Mutating a helical minibinder against an archaeal acetyltransferase

The site on this archaeal acetyltransferase poses a mixed chemical problem. Its helices expose aliphatic and aromatic side chains, with lysine, arginine and glutamate around the edges, so a binder meets nonpolar surface and charge within a short distance.

Target sequence: MHAKTYVAKPIVAASLKGELVVVKRQLSFYGDIDPEKGLLKLNSKTISIKGKILAFPYSSGSTVGSYIIFRMKKLGTNPKAMITLKAEPIVIIGCLIARIPLFHKVNPRFFTENSTGYFVNIKTINEKTIIETVPGEPL

Starting binder, 70 residues: DEKKAVKLLVDHIRDAENSKLSEEEFQKIFGEKAKALLKVLKNGPDPESDEYDKLVRRIDKLVEEALAEQ

Backbone model:
Amino acid sequence: MHAKTYVAKPIVAASLKGELVVVKRQLSFYGDIDPEKGLLKLNSKTISIKGKILAFPYSSGSTVGSYIIFRMKKLGTNPKAMITLKAEPIVIIGCLIARIPLFHKVNPRFFTENSTGYFVNIKTINEKTIIETVPGEPL
Amino acid sequence: DEKKAVKLLVDHIRDAENSKLSEEEFQKIFGEKAKALLKVLKNGPDPESDEYDKLVRRIDKLVEEALAEQ
Repeated sequence: MHAKTYVAKPIVAASLKGELVVVKRQLSFYGDIDPEKGLLKLNSKTISIKGKILAFPYSSGSTVGSYIIFRMKKLGTNPKAMITLKAEPIVIIGCLIARIPLFHKVNPRFFTENSTGYFVNIKTINEKTIIETVPGEPL
Repeated sequence: DEKKAVKLLVDHIRDAENSKLSEEEFQKIFGEKAKALLKVLKNGPDPESDEYDKLVRRIDKLVEEALAEQ
């Protein structure tokens, strides 16, 4: 039950809490996400990202990605926030326009130390973001 | 320049929301209008630099302001 703490940089700043969904490989917004339902499709598994904090190390960079992010926001199926190693311009544009919180430049150990189902507290002060994670659901 | 690129995309999103465009048509126009902002980011400072972070934060402010306009 040890909390882990990470520093990140905000792109679309916010302070918020939520349940973590962790992708440990390249995310394709076009290929891996059903924007109508807010579902992530990985390895024959499907998991809801609607209202959750989606962490991924990097994306495919497809130009369609910005539109898909915007579309999820218009449909109300979007993740609450996104965390990544280094945000590609396409992801930045999508989150900026959709006003979806986006944080990047987190330590890569984030992806070895955290798992789907963890809980996250994000606080942003003066262009610095502190991310705290705890395993499992709080009681 | 980043201000023009932001305005181009935001203005088109407003226009598209007031139109009867199909999803496919809207997706195409969104992609076309995003190209200028994409170019600003791709041709900008080193993504690892403080200058890049400042650019991104400036663009964020411009987007927020543009979305708030009447």

Binder helix 2 runs from target Y67 and F70 to P89 and I93. Helix 3 lies along target I92, L96, R99 and a neighboring strand, while helix 1 reaches target F70, K74 and I97. All structures and binding effects described here are computed predictions, not experimental results. Each design mutates the template, meaning the best binder so far, initially the starting sequence.

Design 1. Q27I with V63A leaves predicted binding about the same. In binder helix 2, isoleucine rests against target Y67 as glutamine does. In helix 3, alanine gives up the valine's packing against target L96 and I97 and only grazes L96 and R99. The pair is tolerated but not kept.

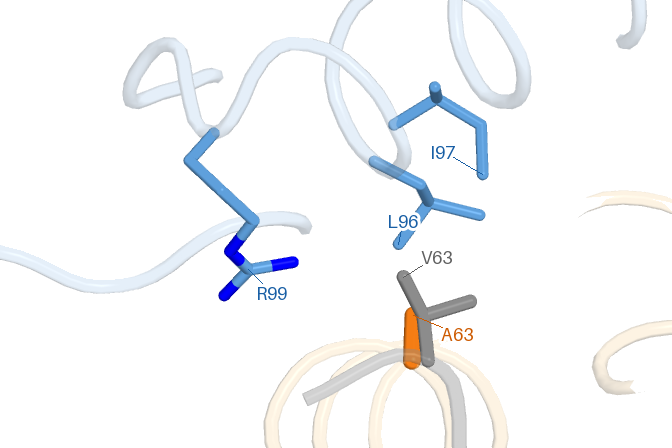
Binder V63A near target L96, I97 and R99, with the old side chain gray, the new one orange and target residues blue. Throughout, dashed lines are the polar contacts of just the one model drawn; a bond that most other predictions lack is treated as absent in the text.

Design 2. L37F is disfavored by the calculation and is dropped. The helix 2 leucine touches target I93, and the phenyl ring extends to L96 as well, but binder L41 loses its own contact with I93. The larger ring may gain surface at its neighbor's expense.

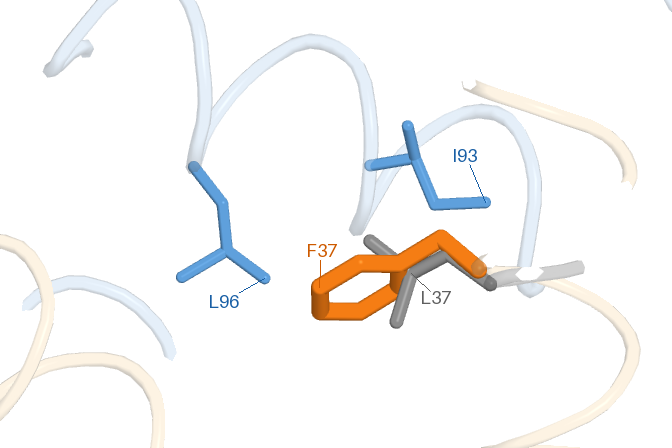
Binder L37F beside target I93 and L96.

Design 3. With Q27F, the modelled interaction is essentially unchanged. The ring keeps the contact with target Y67 and adds target V64, while binder D53 gains a hydrogen bond to target H104. These additions bring no clear benefit, and the template stays.

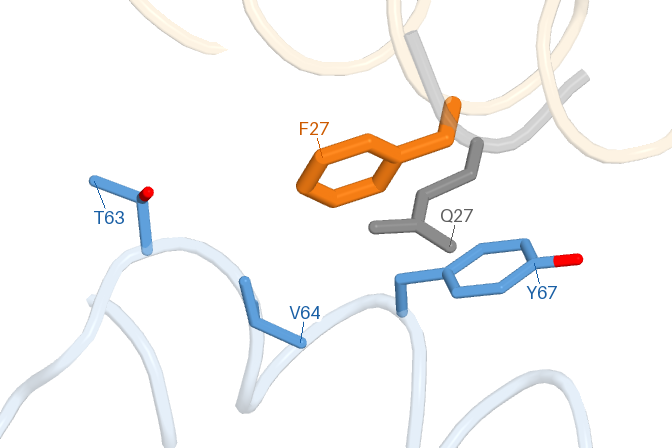
Binder Q27F with target T63, V64 and Y67.

Design 4. D53L with V56W is predicted to destabilize the complex greatly, and neither is kept. In helix 3, leucine forfeits the aspartate's salt bridges to target K9 and K105. Tryptophan trades the valine's contact with target I11 for P89, I92, I93 and L96, apparently displacing binder L41 from that patch. Lost charge pairing, crowding or both could be responsible.

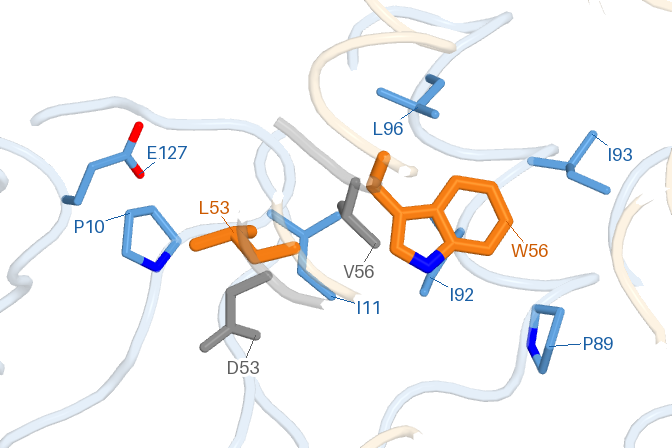
Binder V56W and D53L among target P10, I11, P89, I92, I93, L96 and E127.

Design 5. The binder carrying K42R and D60E is predicted to bind much more weakly. Arginine loses the lysine's contact with target P89. Glutamate in helix 3 still touches target L96 but, despite keeping the negative charge, no longer pairs with target R99. The binder also shifts on the surface. The two effects cannot be separated here, and both mutations are discarded.

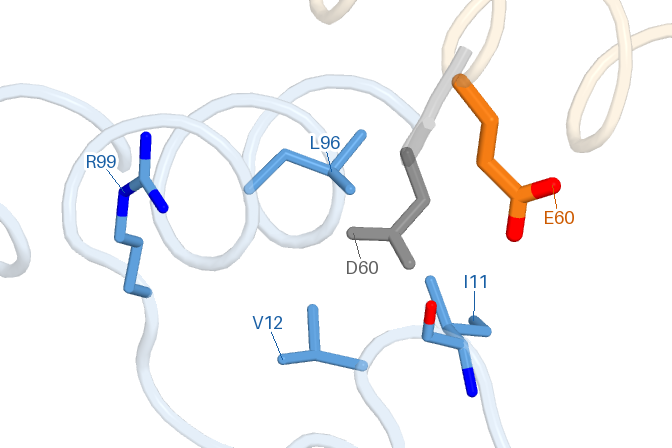
Binder D60E with target I11, V12, L96 and R99.

Design 6. L41N makes the modelled interaction much weaker and is dropped. This helix 2 leucine sits against target P89, I92 and I93, whereas asparagine only brushes P89. A polar amide is probably a poor partner for hydrocarbon side chains, which cannot replace its hydrogen bonds to water.

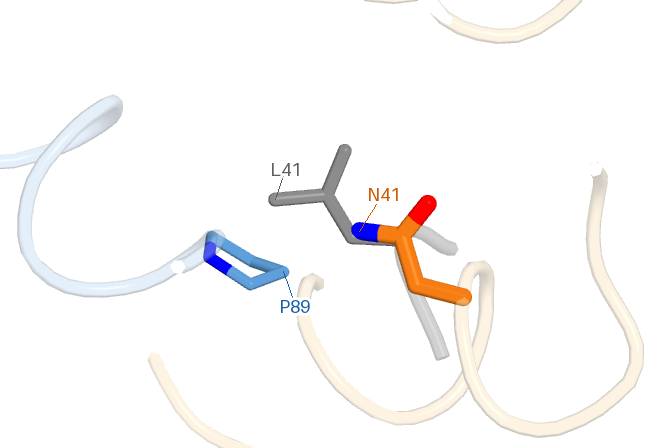
Binder L41N near target P89, with the old binder overlaid on the new pose.

Design 7. D53L and D60L together are strongly disfavored by the calculation. Binder L53 has no lasting target contact, and L60 keeps only target L96, so the salt bridges to target K9, K105 and R99 disappear. The backbone hydrogen bond from binder P47 to target K105 also goes. Removing acids opposite this basic edge plausibly explains the loss, and the template stands.

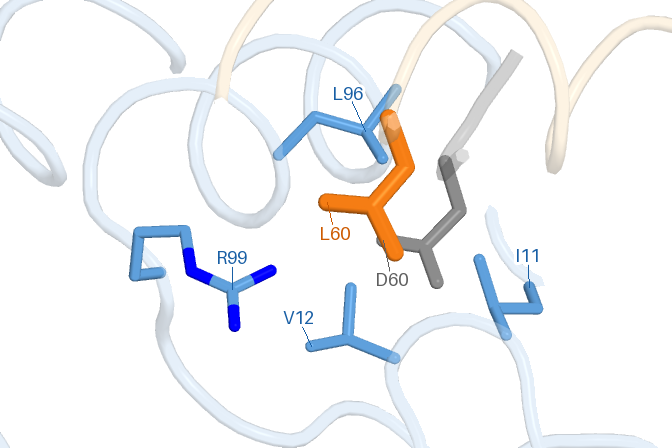
Binder D60L facing target I11, V12, L96 and R99.

Design 8. E17Y has little net effect on predicted binding. The helix 1 glutamate's salt bridge to target K74 gives way to tyrosine packing against target F70, R71 and K74. The binder repositions, and its F26 leaves target F70. Gains and losses seem to cancel, so the mutation is not adopted.

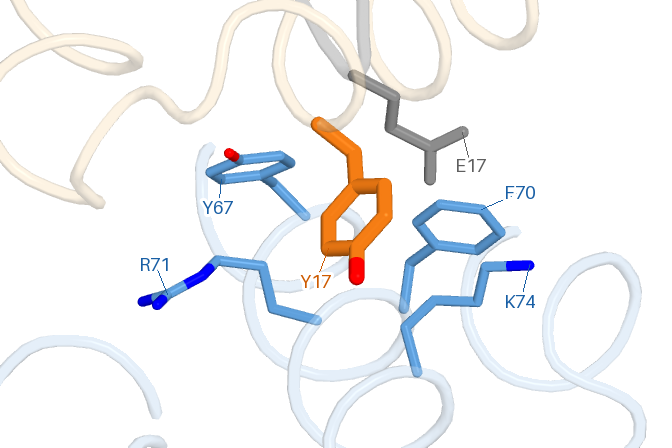
Binder E17Y with target Y67, F70, R71 and K74, the old binder superimposed on the new pose.

Design 9. The calculation is about neutral on L41V, and the template keeps leucine. Valine holds target P89 but falls short of I92 and I93; elsewhere, binder I59 meets target L96 and binder E64 pairs with target R99. Set beside design 6, this suggests that nonpolar character at position 41 matters more than full reach.

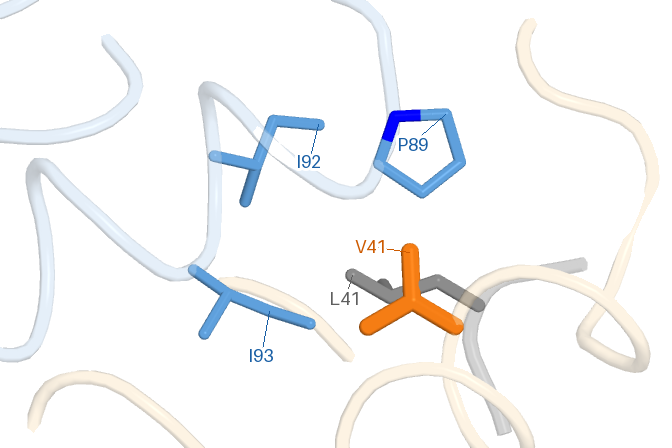
Binder L41V opposite target P89, I92 and I93.

Design 10. P47D with D60G leaves the predicted stability of the complex about level and is not kept. The new loop aspartate retains the backbone hydrogen bond to target K105 and adds a salt bridge to target K86. Glycine loses the bridge to target R99 and most contact with L96. Either the new contacts compensate, or that bridge is dispensable when nothing larger replaces binder D60.

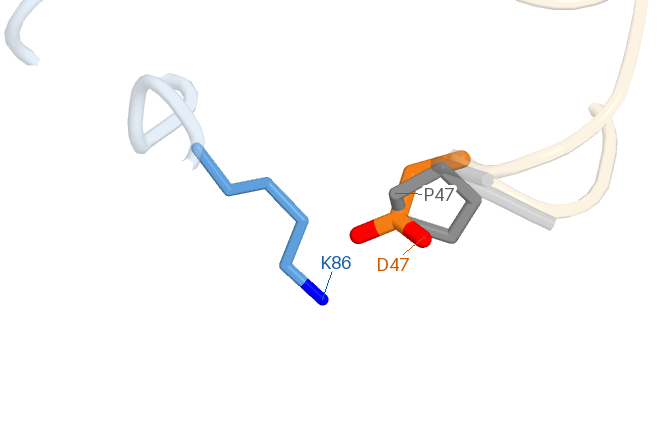
Binder P47D beside target K86.

Design 11. Combining L41V with D60E is predicted to destabilize the complex severely, and the pair is dropped. Valine again touches only target P89, while glutamate keeps target L96 and loses R99. As in design 5, the binder shifts. Since L41V alone is neutral, D60E is the likely cause in this pairing, perhaps because its extra methylene fits poorly.

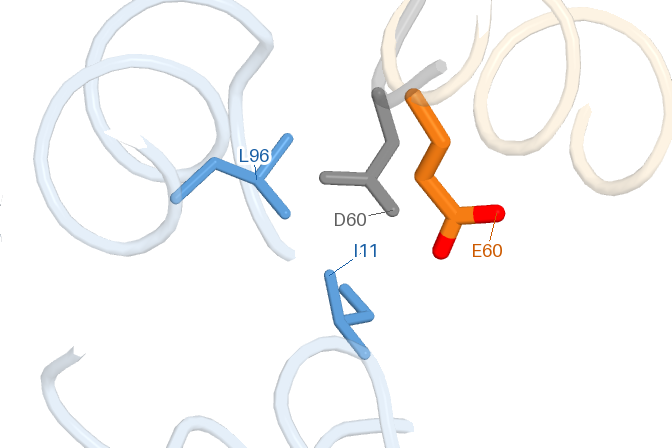
Binder D60E near target I11 and L96, with the old binder overlaid on the new pose.

Design 12. S49A makes no appreciable difference to the modelled interaction. The loop serine only skims target K105, and alanine makes no persistent contact, so the hydroxyl appears to contribute little. The template is unchanged.

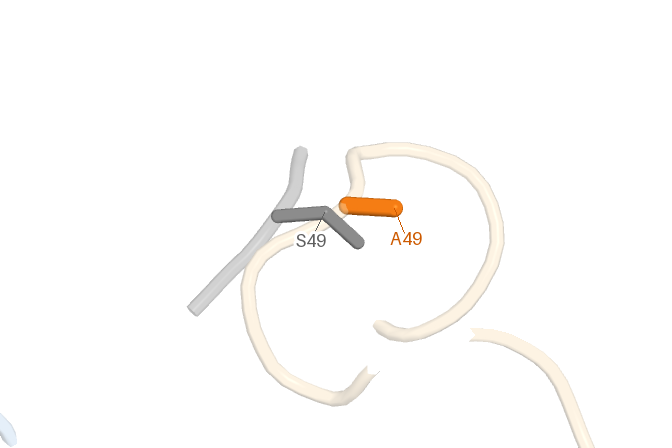
Binder S49A, with no target residue close enough to be drawn.

Design 13. With L37W and D60M, the binder is predicted to bind far more weakly. Tryptophan touches target I93 just as leucine does, while methionine stays against target L96 but cannot form the salt bridge to R99. The binder moves, losing the contact between its F26 and target F70. Added bulk at either position could be the cause, and neither mutation is kept.

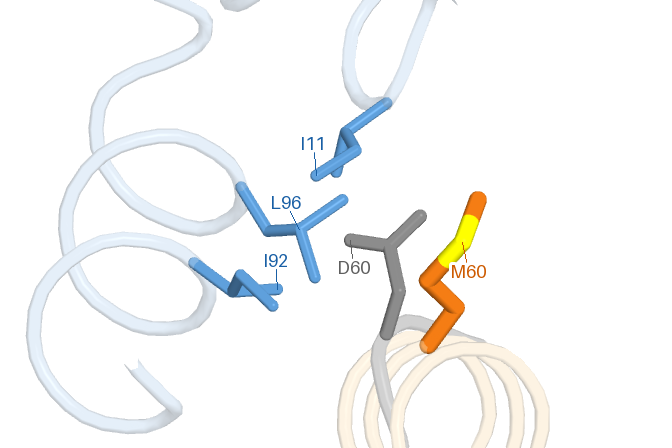
Binder D60M with target I11, I92 and L96, the old binder superimposed on the new pose.

Design 14. L67Y is predicted to stabilize the complex and enters the template. Near the end of binder helix 3, tyrosine preserves the leucine's packing against target R99 and adds a hydrogen bond to the backbone of target I97, which a leucine side chain cannot make. Binder E64 also pairs with target R99, and binder I59 reaches target L96. The new hydrogen bond plausibly helps outweigh packing lost by binder I13, V56 and V63.

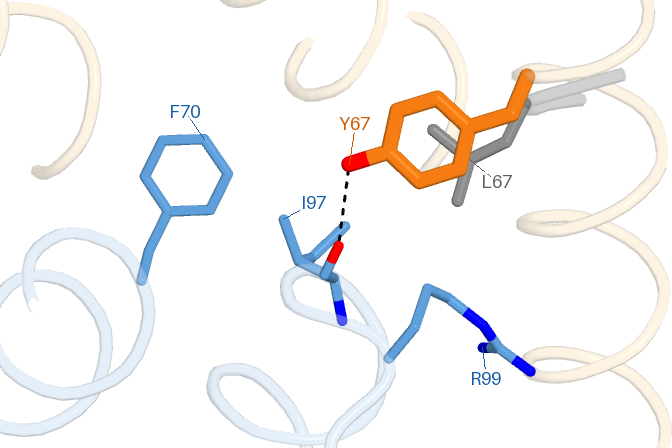
Binder L67Y with target F70, I97 and R99.

Design 15. On adding F30W and I59L, the modelled interaction gets stronger, and both join L67Y in the template. In helix 2, tryptophan covers target S66, Y67, F70 and I97 as phenylalanine does, and adds a hydrogen bond to S66. Leucine in helix 3 keeps the isoleucine's contact with target L96. Nearby, binder D53 gains a hydrogen bond to target H104, and binder V56 regains target I11. The indole NH is an attractive explanation, but neither mutation is tested alone.

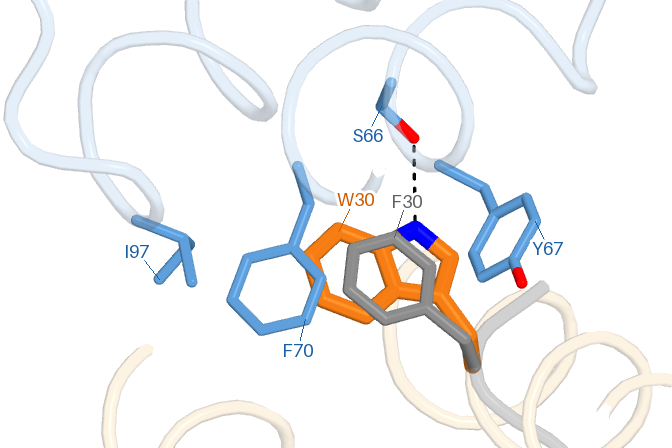
Binder F30W against target S66, Y67, F70 and I97.

Design 16. L38A with E64N is disfavored by the calculation relative to the new template and is dropped. Alanine in helix 2 still touches target P89 and I90 but loses I93, as does binder L41. Asparagine replaces the salt bridge to target R99 with a hydrogen bond. Thinner packing and the lost charge may each contribute.

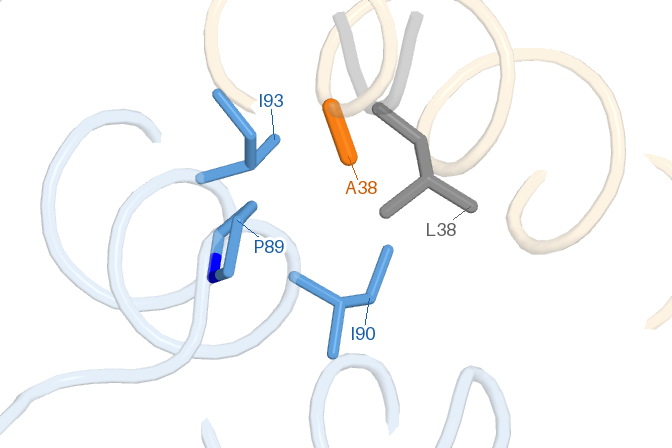
Binder L38A near target P89, I90 and I93.

Design 17. Predicted binding holds steady with E23D. The template's glutamate in helix 2 forms a hydrogen bond with target Y67 and a salt bridge with target R71, while the shorter aspartate scarcely reaches either. Those contacts seem to add little, possibly because water competes for them. The template retains glutamate.

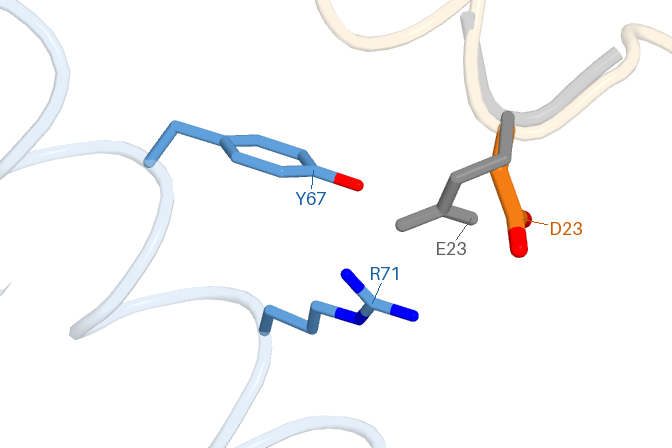
Binder E23D beside target Y67 and R71.

Design 18. F26L with L38R weakens the modelled interaction, and neither is adopted. Leucine at binder position 26 keeps target Y67 but loses F70. Arginine replaces close packing against target P89, I90 and I93 with glancing contacts there and at T63. Both reduced aromatic coverage and a charge beside a nonpolar patch are plausible costs.

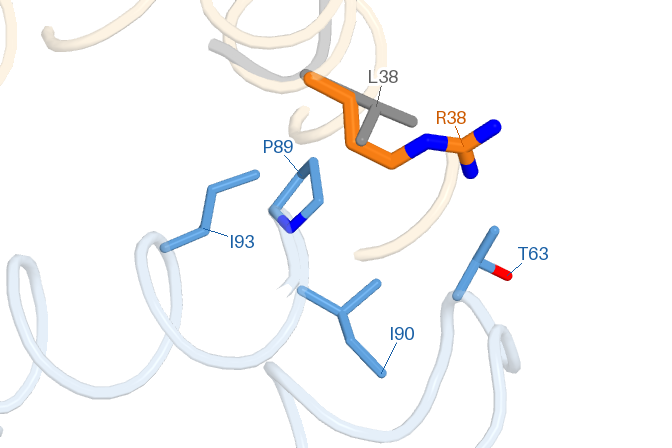
Binder L38R with target T63, P89, I90 and I93.

Design 19. K42E is neither favored nor disfavored to any clear degree by the calculation. In this template the helix 2 lysine makes only marginal contact with target P89, and glutamate does the same, which may explain why reversing the charge matters so little. The mutation is not kept.

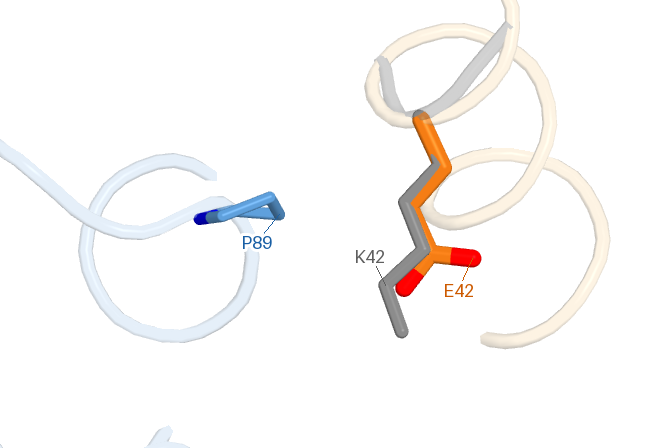
Binder K42E near target P89.

The best binder overall is design 15, carrying F30W, I59L and L67Y. It is predicted to bind much more tightly than the starting binder, and its interface is modelled with confidence.

Final sequence: DEKKAVKLLVDHIRDAENSKLSEEEFQKIWGEKAKALLKVLKNGPDPESDEYDKLVRRLDKLVEEAYAEQ

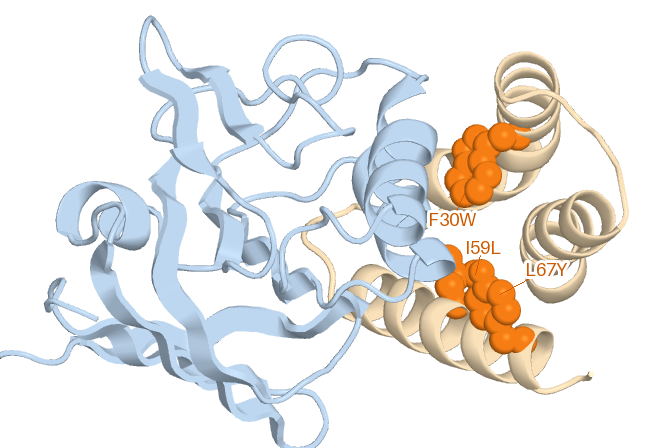
The whole final complex, with the target pale blue, the binder pale orange and side chains that differ from the start as orange spheres.

The predictions favor a nonpolar face on binder helix 2, with L37, L38 and L41 covering the patch formed by target P89, I90, I92 and I93. Valine is tolerated at 41, but asparagine there and phenylalanine at 37 are disfavored. Aromatic binder residues at 26 and 30 cover target Y67 and F70. Both improved designs keep a position's packing while adding a hydrogen bond: binder Y67 to the backbone of target I97, and binder W30, tested only alongside L59, to target S66.

Along helix 3, the predictions favor keeping binder D53 opposite target K9 and K105, and binder D60 and E64 opposite target R99. Binder R57 pairs with target E127, though it is never varied. Every design with a larger residue at 60 is strongly disfavored, whereas glycine is tolerated alongside P47D. Leucine at binder positions 26 or 53, tryptophan at 37 or 56, alanine or arginine at 38, and asparagine at 64 also appear best avoided, although that evidence comes from paired mutations. Binder positions 17, 23, 27 and 49, and glutamate at 42, offer room for change with little predicted effect among the substitutions tried.